The target is a stress responsive protein from Planctomycetota.

Target sequence: MSEKSVAHMVFFTLKEPSAVAIEKLVNSCQQHLTDHAGVTHFSVGPRGEEFTRPVNNQTYHAGLHVVFENKQAHDEYQVHPRHLAFIEENKASWEKVEIFDSYV

Starting nanobody, numbered sequentially along the chain: QVQLVESGGGLVQAGGSLRLSCAASRRLLKPFATAWFRQAPGKEREFVAKIIWVNGKTTYGDSVKGRFTISRDNAEYLVYLQMDSLKPEDTAVYYCAALLFGGLDNSEEDVDYWGQGTQVTVSS

Computed backbone of the complex, before any changes:
């Protein structure tokens, strides 16, 4: 378990979504959540609005995808001061945050 | 339907000890952190102690440092506050609190769920 990579997928739904608000959230992710130890993949961006199949979740506004080389890297990220600063800066804007953690 | 339930409160003489417990519903068993706050009559609610579940790291308010110990039982998903060398000024309602995401300071604004509180009274 501890030697498998962790795919950490986060989907943000904002209380007051606008193009500006979504961009601000995405920029905050880039500012605070990049360059953490043990990260092998990082991407963040707005929901692709053209993807409208019935099986597509269409309720979130931005998606964040981080792959960690192991669970320890994930756990250290969670308590890292930059991650906590990201929470402080953005939590008031969130209607909902949905997190999916999978071993890969 | 968030349920945090405190227990272990009561009346104790100055210099005595009490141990508080916090139990959480299944949906809140291992949040980012579990904390204790307290509110004395006529005062603002103040931070007492916090434990981060993933690494067990603890933080204490200045007024209780060295006298109170926060701990957890990973198997039973319980959090404890051991209160030693109690003083009349420790008299307060003690609240268990769950922080789902965390925060940089120990303010109550970081708290996502509160328990109902348990009374601790320290007589002189």

Every structure and outcome here reflects how a computational model sees the interface, and none was measured in a lab.

The first mutant swaps the binder's phenylalanine 101 to glutamate, in the CDR3 loop, and the result is a large predicted loss. Phe101 rests against the target's Ile87, Lys91, Trp94 and Val97, whereas with Glu101 the model cannot place the binder reliably. Despite the lysine, this patch is mostly hydrophobic, and burying a carboxylate there is probably costly.

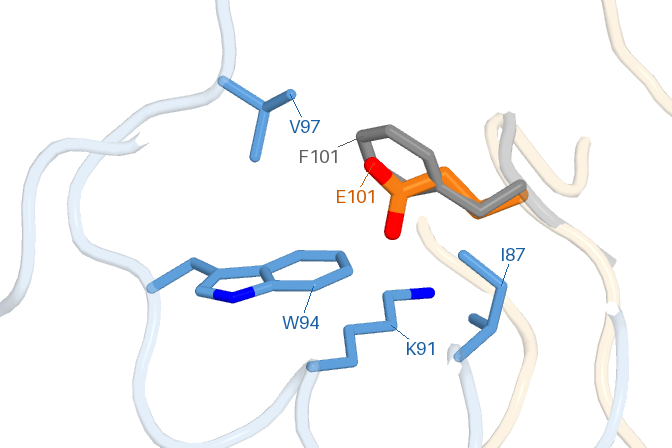
Phenylalanine 101 to glutamate, with the old side chain in gray, the new one in orange, and the target's Ile87, Lys91, Trp94 and Val97 in blue. Each close-up shows one of several predicted models, with close polar atoms joined by dashes; some don't hold up in repeat predictions, and the text doesn't count them.

Changing phenylalanine 101 to methionine comes out behind the starting design in the prediction. Met101 still lies against the target's Ile87, Lys91, Trp94 and Val97, so the contacts alone do not explain the loss. A flexible chain may fill the site less snugly than a flat, rigid ring.

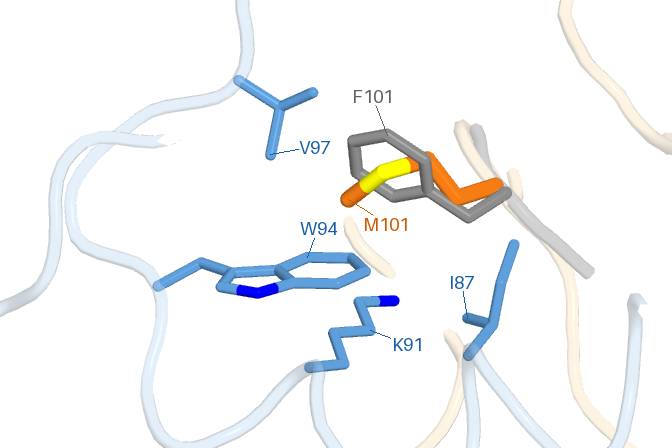
Phenylalanine 101 to methionine, beside the target's Ile87, Lys91, Trp94 and Val97.

The swap of phenylalanine 101 to isoleucine gives a predicted loss. Ile101 keeps the target's Ile87, Trp94 and Val97 but gives up Lys91. Isoleucine is hydrophobic, yet it is shorter and branches near the backbone, so it probably covers less of the patch.

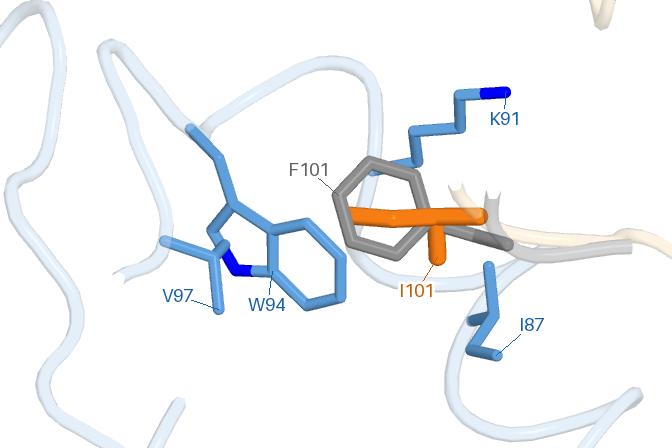
Phenylalanine 101 to isoleucine, with the target's Ile87, Lys91, Trp94 and Val97.

With phenylalanine 101 to leucine, the mutant falls behind in the prediction. Leu101 meets the target's Ile87 and Trp94 but no longer Lys91 or Val97. Hydrophobic character alone appears insufficient at this position, and Phe101 stays.

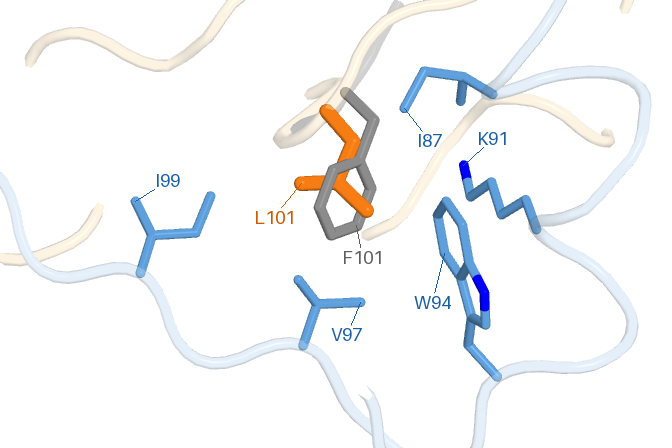
Phenylalanine 101 to leucine, with the target's Ile87, Lys91, Trp94, Val97 and Ile99.

Further along CDR3, glycine 103 to arginine brings a predicted loss. Gly103 only grazes the target's Leu84 and Glu88, while Arg103 leans on its Ile87 and Lys91. That puts one positive charge near another, and the repulsion may outweigh the added packing. In CDR1, the binder's Phe32 also loses its contact with the target's Leu84.

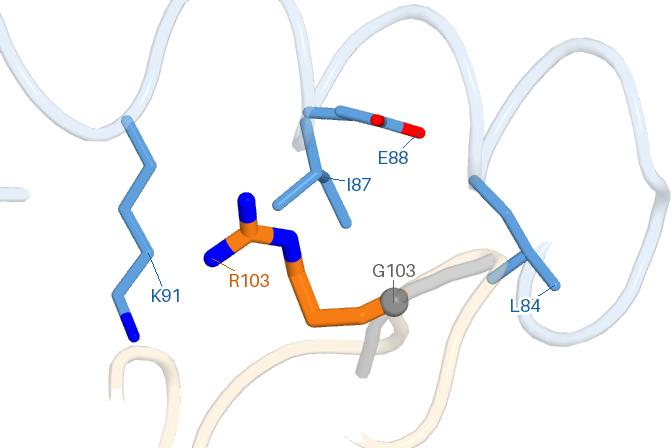
Glycine 103 to arginine, near the target's Leu84, Ile87, Glu88 and Lys91.

Swapping aspartate 112 to glycine, also in CDR3, comes out far behind in the prediction. Asp112 forms a salt bridge with the target's Lys91, and the mutant has no dependable modelled arrangement on the target. Glycine removes the negative charge and loosens the backbone, and either could contribute.

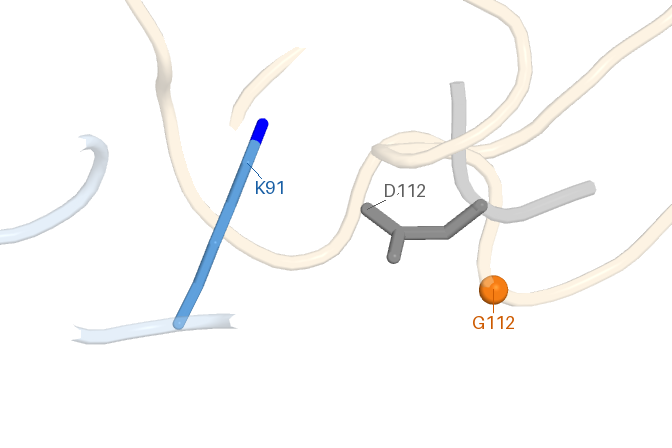
Aspartate 112 to glycine, with the target's Lys91.

The next mutant changes CDR3's aspartate 110 to phenylalanine, for a predicted gain. Asp110 sits close to the target's Glu88, acid beside acid, whereas Phe110 lies against that glutamate. The swap plausibly relieves repulsion while giving the glutamate's carbon chain a broad surface to rest on. This becomes the best design so far, and Phe110 is carried forward.

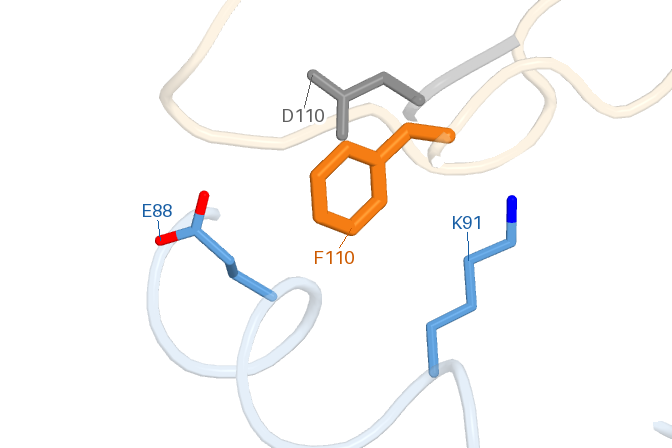
Aspartate 110 to phenylalanine, beside the target's Glu88 and Lys91.

On that background, glycine 102 to threonine in CDR3 produces a large predicted loss. Gly102 makes only glancing contact with the target's Ile87, yet with threonine the binder's placement becomes uncertain. So light a contact does not account for the result. The loop may need a backbone shape that glycine allows, or may lack room for a side chain here.

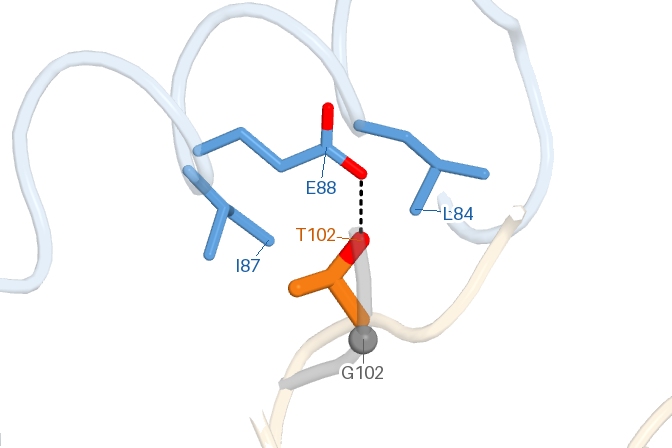
Glycine 102 to threonine, near the target's Leu84, Ile87 and Glu88.

Taking the binder's phenylalanine 110 to histidine leaves the prediction about level with the best design so far. His110 preserves the packing against the target's Glu88 and adds a backbone hydrogen bond to its Lys91. A smaller, more polar ring seems to serve about equally well, and Phe110 is kept.

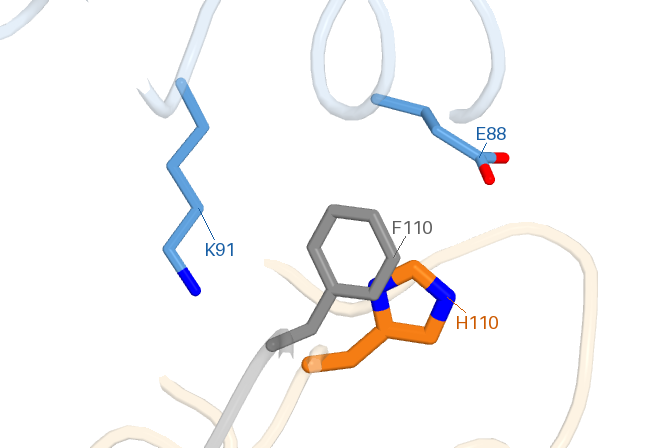
Phenylalanine 110 to histidine, with the target's Glu88 and Lys91.

The swap of the binder's glycine 103 to valine comes out ahead in the prediction. Where glycine just brushes the target's Leu84, Val103 settles against Ile87 and Glu88 on the target's helix. Elsewhere, the binder's Phe32 parts from the target's Leu84, and the binder's Leu104 stops packing against the target's Ala85 and Glu88. The trade appears worthwhile, perhaps because valine adds compact nonpolar bulk without the charge that arginine brings. Val103 joins Phe110 in the best design so far.

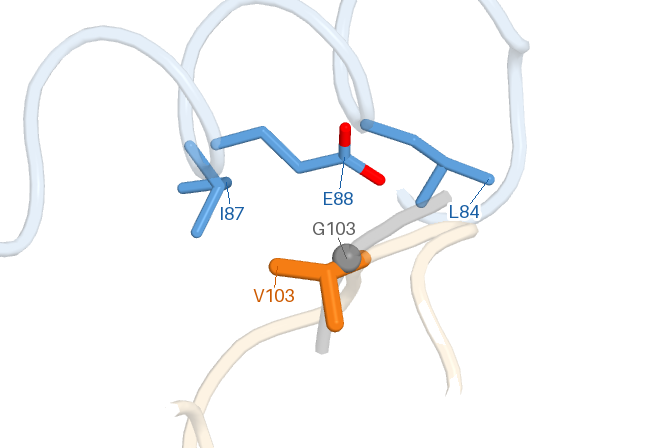
Glycine 103 to valine, beside the target's Leu84, Ile87 and Glu88.

Changing aspartate 105 to arginine, again in CDR3, yields a predicted gain. Asp105 has a backbone hydrogen bond to the target's Glu88. Arg105 retains it, lays its side chain against the glutamate and forms a salt bridge with it, while the binder's Leu104 regains contact with the target's Ala85. Offering Glu88 an opposite charge is the likely benefit, and Arg105 is carried forward.

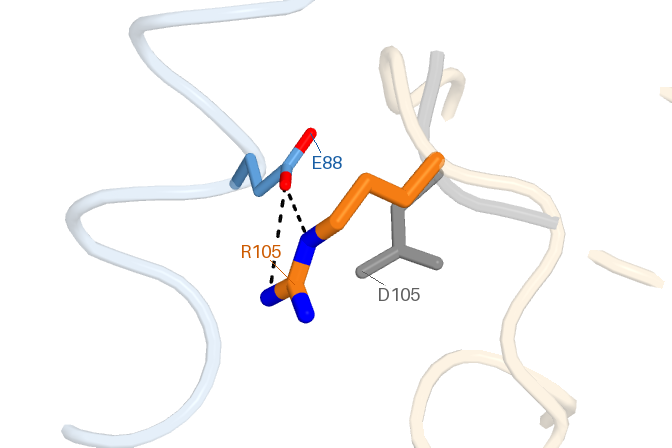
Aspartate 105 to arginine, with the target's Glu88.

Back at the hydrophobic patch, the binder's phenylalanine 101 to tyrosine trails the best design so far in the prediction. Tyr101 holds the target's Ile87, Lys91 and Trp94 but loses Val97, and the binder's Leu104 picks up the target's Pro81. The added hydroxyl may be awkward in these nonpolar surroundings and shift the ring, so even a close aromatic relative does not match Phe101.

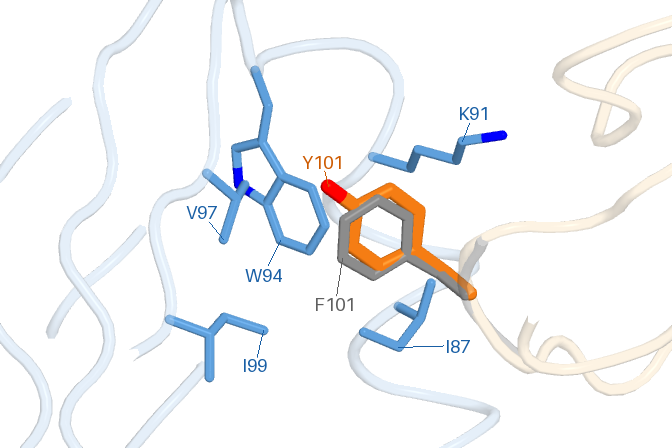
Phenylalanine 101 to tyrosine, with the target's Ile87, Lys91, Trp94, Val97 and Ile99.

The mutant with the binder's aspartate 112 changed to proline shows a large predicted loss. The salt bridge to the target's Lys91 is no longer possible, and the model finds no convincing way to seat the binder. Proline stiffens the backbone where glycine loosens it, so their similar outcomes point to the missing aspartate as the common cause.

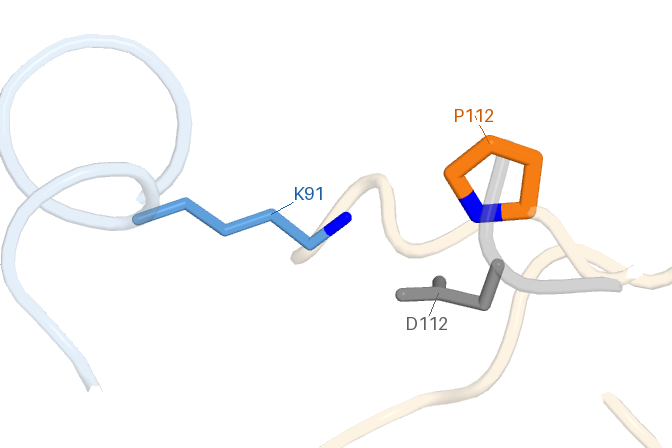
Aspartate 112 to proline, with the mutant overlaid on the earlier design's pose beside the target's Lys91.

Swapping CDR3's leucine 104 to methionine makes little predicted difference. Both side chains contact the target's Leu84, and both designs have a backbone hydrogen bond from this position to its Glu88, but methionine drops the contact with its Ala85. That contact seems dispensable when another nonpolar residue of similar size takes over. Leu104 remains.

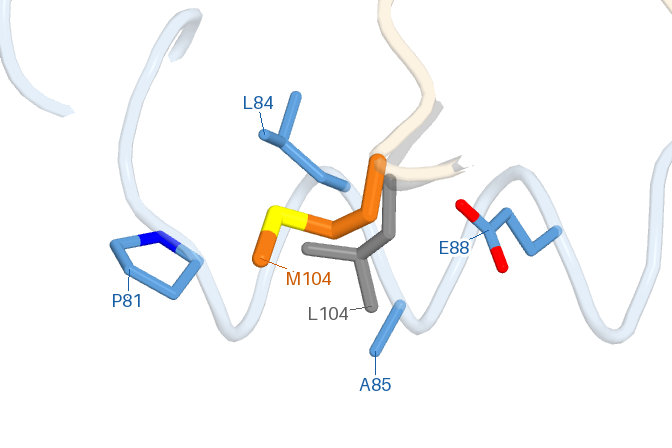
Leucine 104 to methionine, near the target's Pro81, Leu84, Ala85 and Glu88.

With the binder's phenylalanine 110 changed to asparagine, the mutant comes out far behind in the prediction. In the best design so far, Phe110 both presses against the target's Glu88 and has a backbone hydrogen bond to its Lys91. Asn110 keeps only the hydrogen bond, and the binder's Val103 also loses contact with Glu88. Since histidine is tolerated in an earlier background and neutral asparagine is not tolerated here, the position probably benefits from a ring's packing, beyond simply lacking a negative charge.

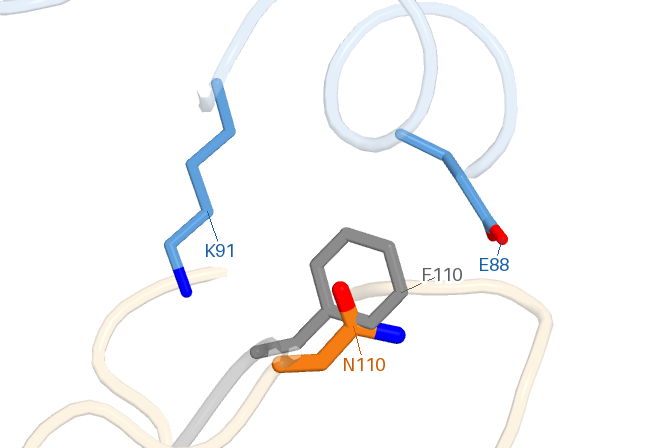
Phenylalanine 110 to asparagine, beside the target's Glu88 and Lys91.

Changing the binder's aspartate 112 to lysine results in a large predicted loss. The acid that pairs with the target's Lys91 gives way to a positive side chain, and the modelled complex is too uncertain to read contacts from. Repulsion may add to the damage, though the glycine and proline mutants suggest that losing the salt bridge is enough.

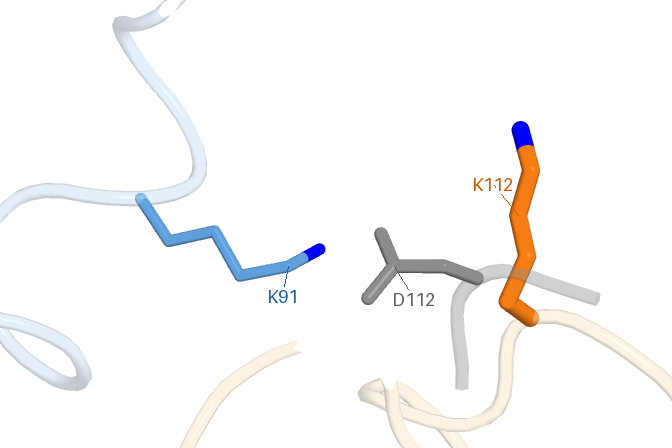
Aspartate 112 to lysine, with the target's Lys91.

The best design overall combines glycine 103 to valine, aspartate 105 to arginine and aspartate 110 to phenylalanine. It comes out far ahead of the starting nanobody in the prediction, with a confidently modelled interface.

Final sequence: QVQLVESGGGLVQAGGSLRLSCAASRRLLKPFATAWFRQAPGKEREFVAKIIWVNGKTTYGDSVKGRFTISRDNAEYLVYLQMDSLKPEDTAVYYCAALLFGVLRNSEEFVDYWGQGTQVTVSS

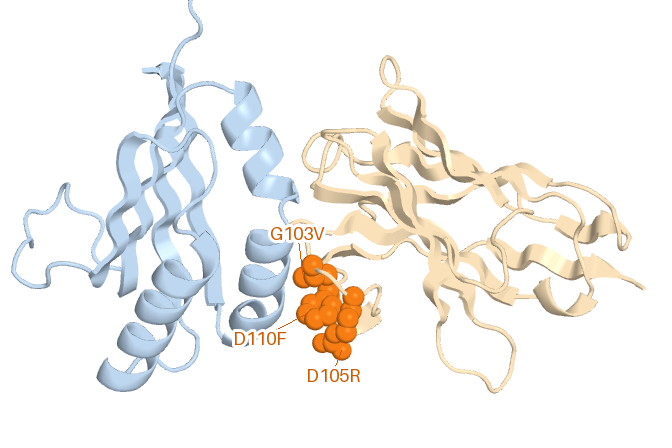
The whole final complex, with the target in pale blue, the binder in pale orange and the side chains that differ from the start as orange spheres.

Against this target, the predictions favor a CDR3 that covers the hydrophobic patch and complements the charges on the neighboring helix. Binder position 101 does best with phenylalanine, spanning the target's Ile87, Lys91, Trp94 and Val97, and position 112 with aspartate, paired with that same Lys91. The target's Glu88 is best served by arginine at binder position 105 and a ring, phenylalanine or histidine, at 110. Valine suits binder position 103, while 104 accepts leucine or methionine against the target's Leu84. Outside CDR3, the binder's Phe32 and Val54 touch the target's Val79 and Asp75, respectively, but no swap tests their importance.

The predictions argue against replacing the binder's Phe101, above all with an acid, and against giving up Asp112, putting threonine in place of Gly102, or trading the ring at 110 for asparagine. They also disfavor like charges across the interface, so acidic side chains are best kept away from the target's Glu88 and basic ones away from its Lys91.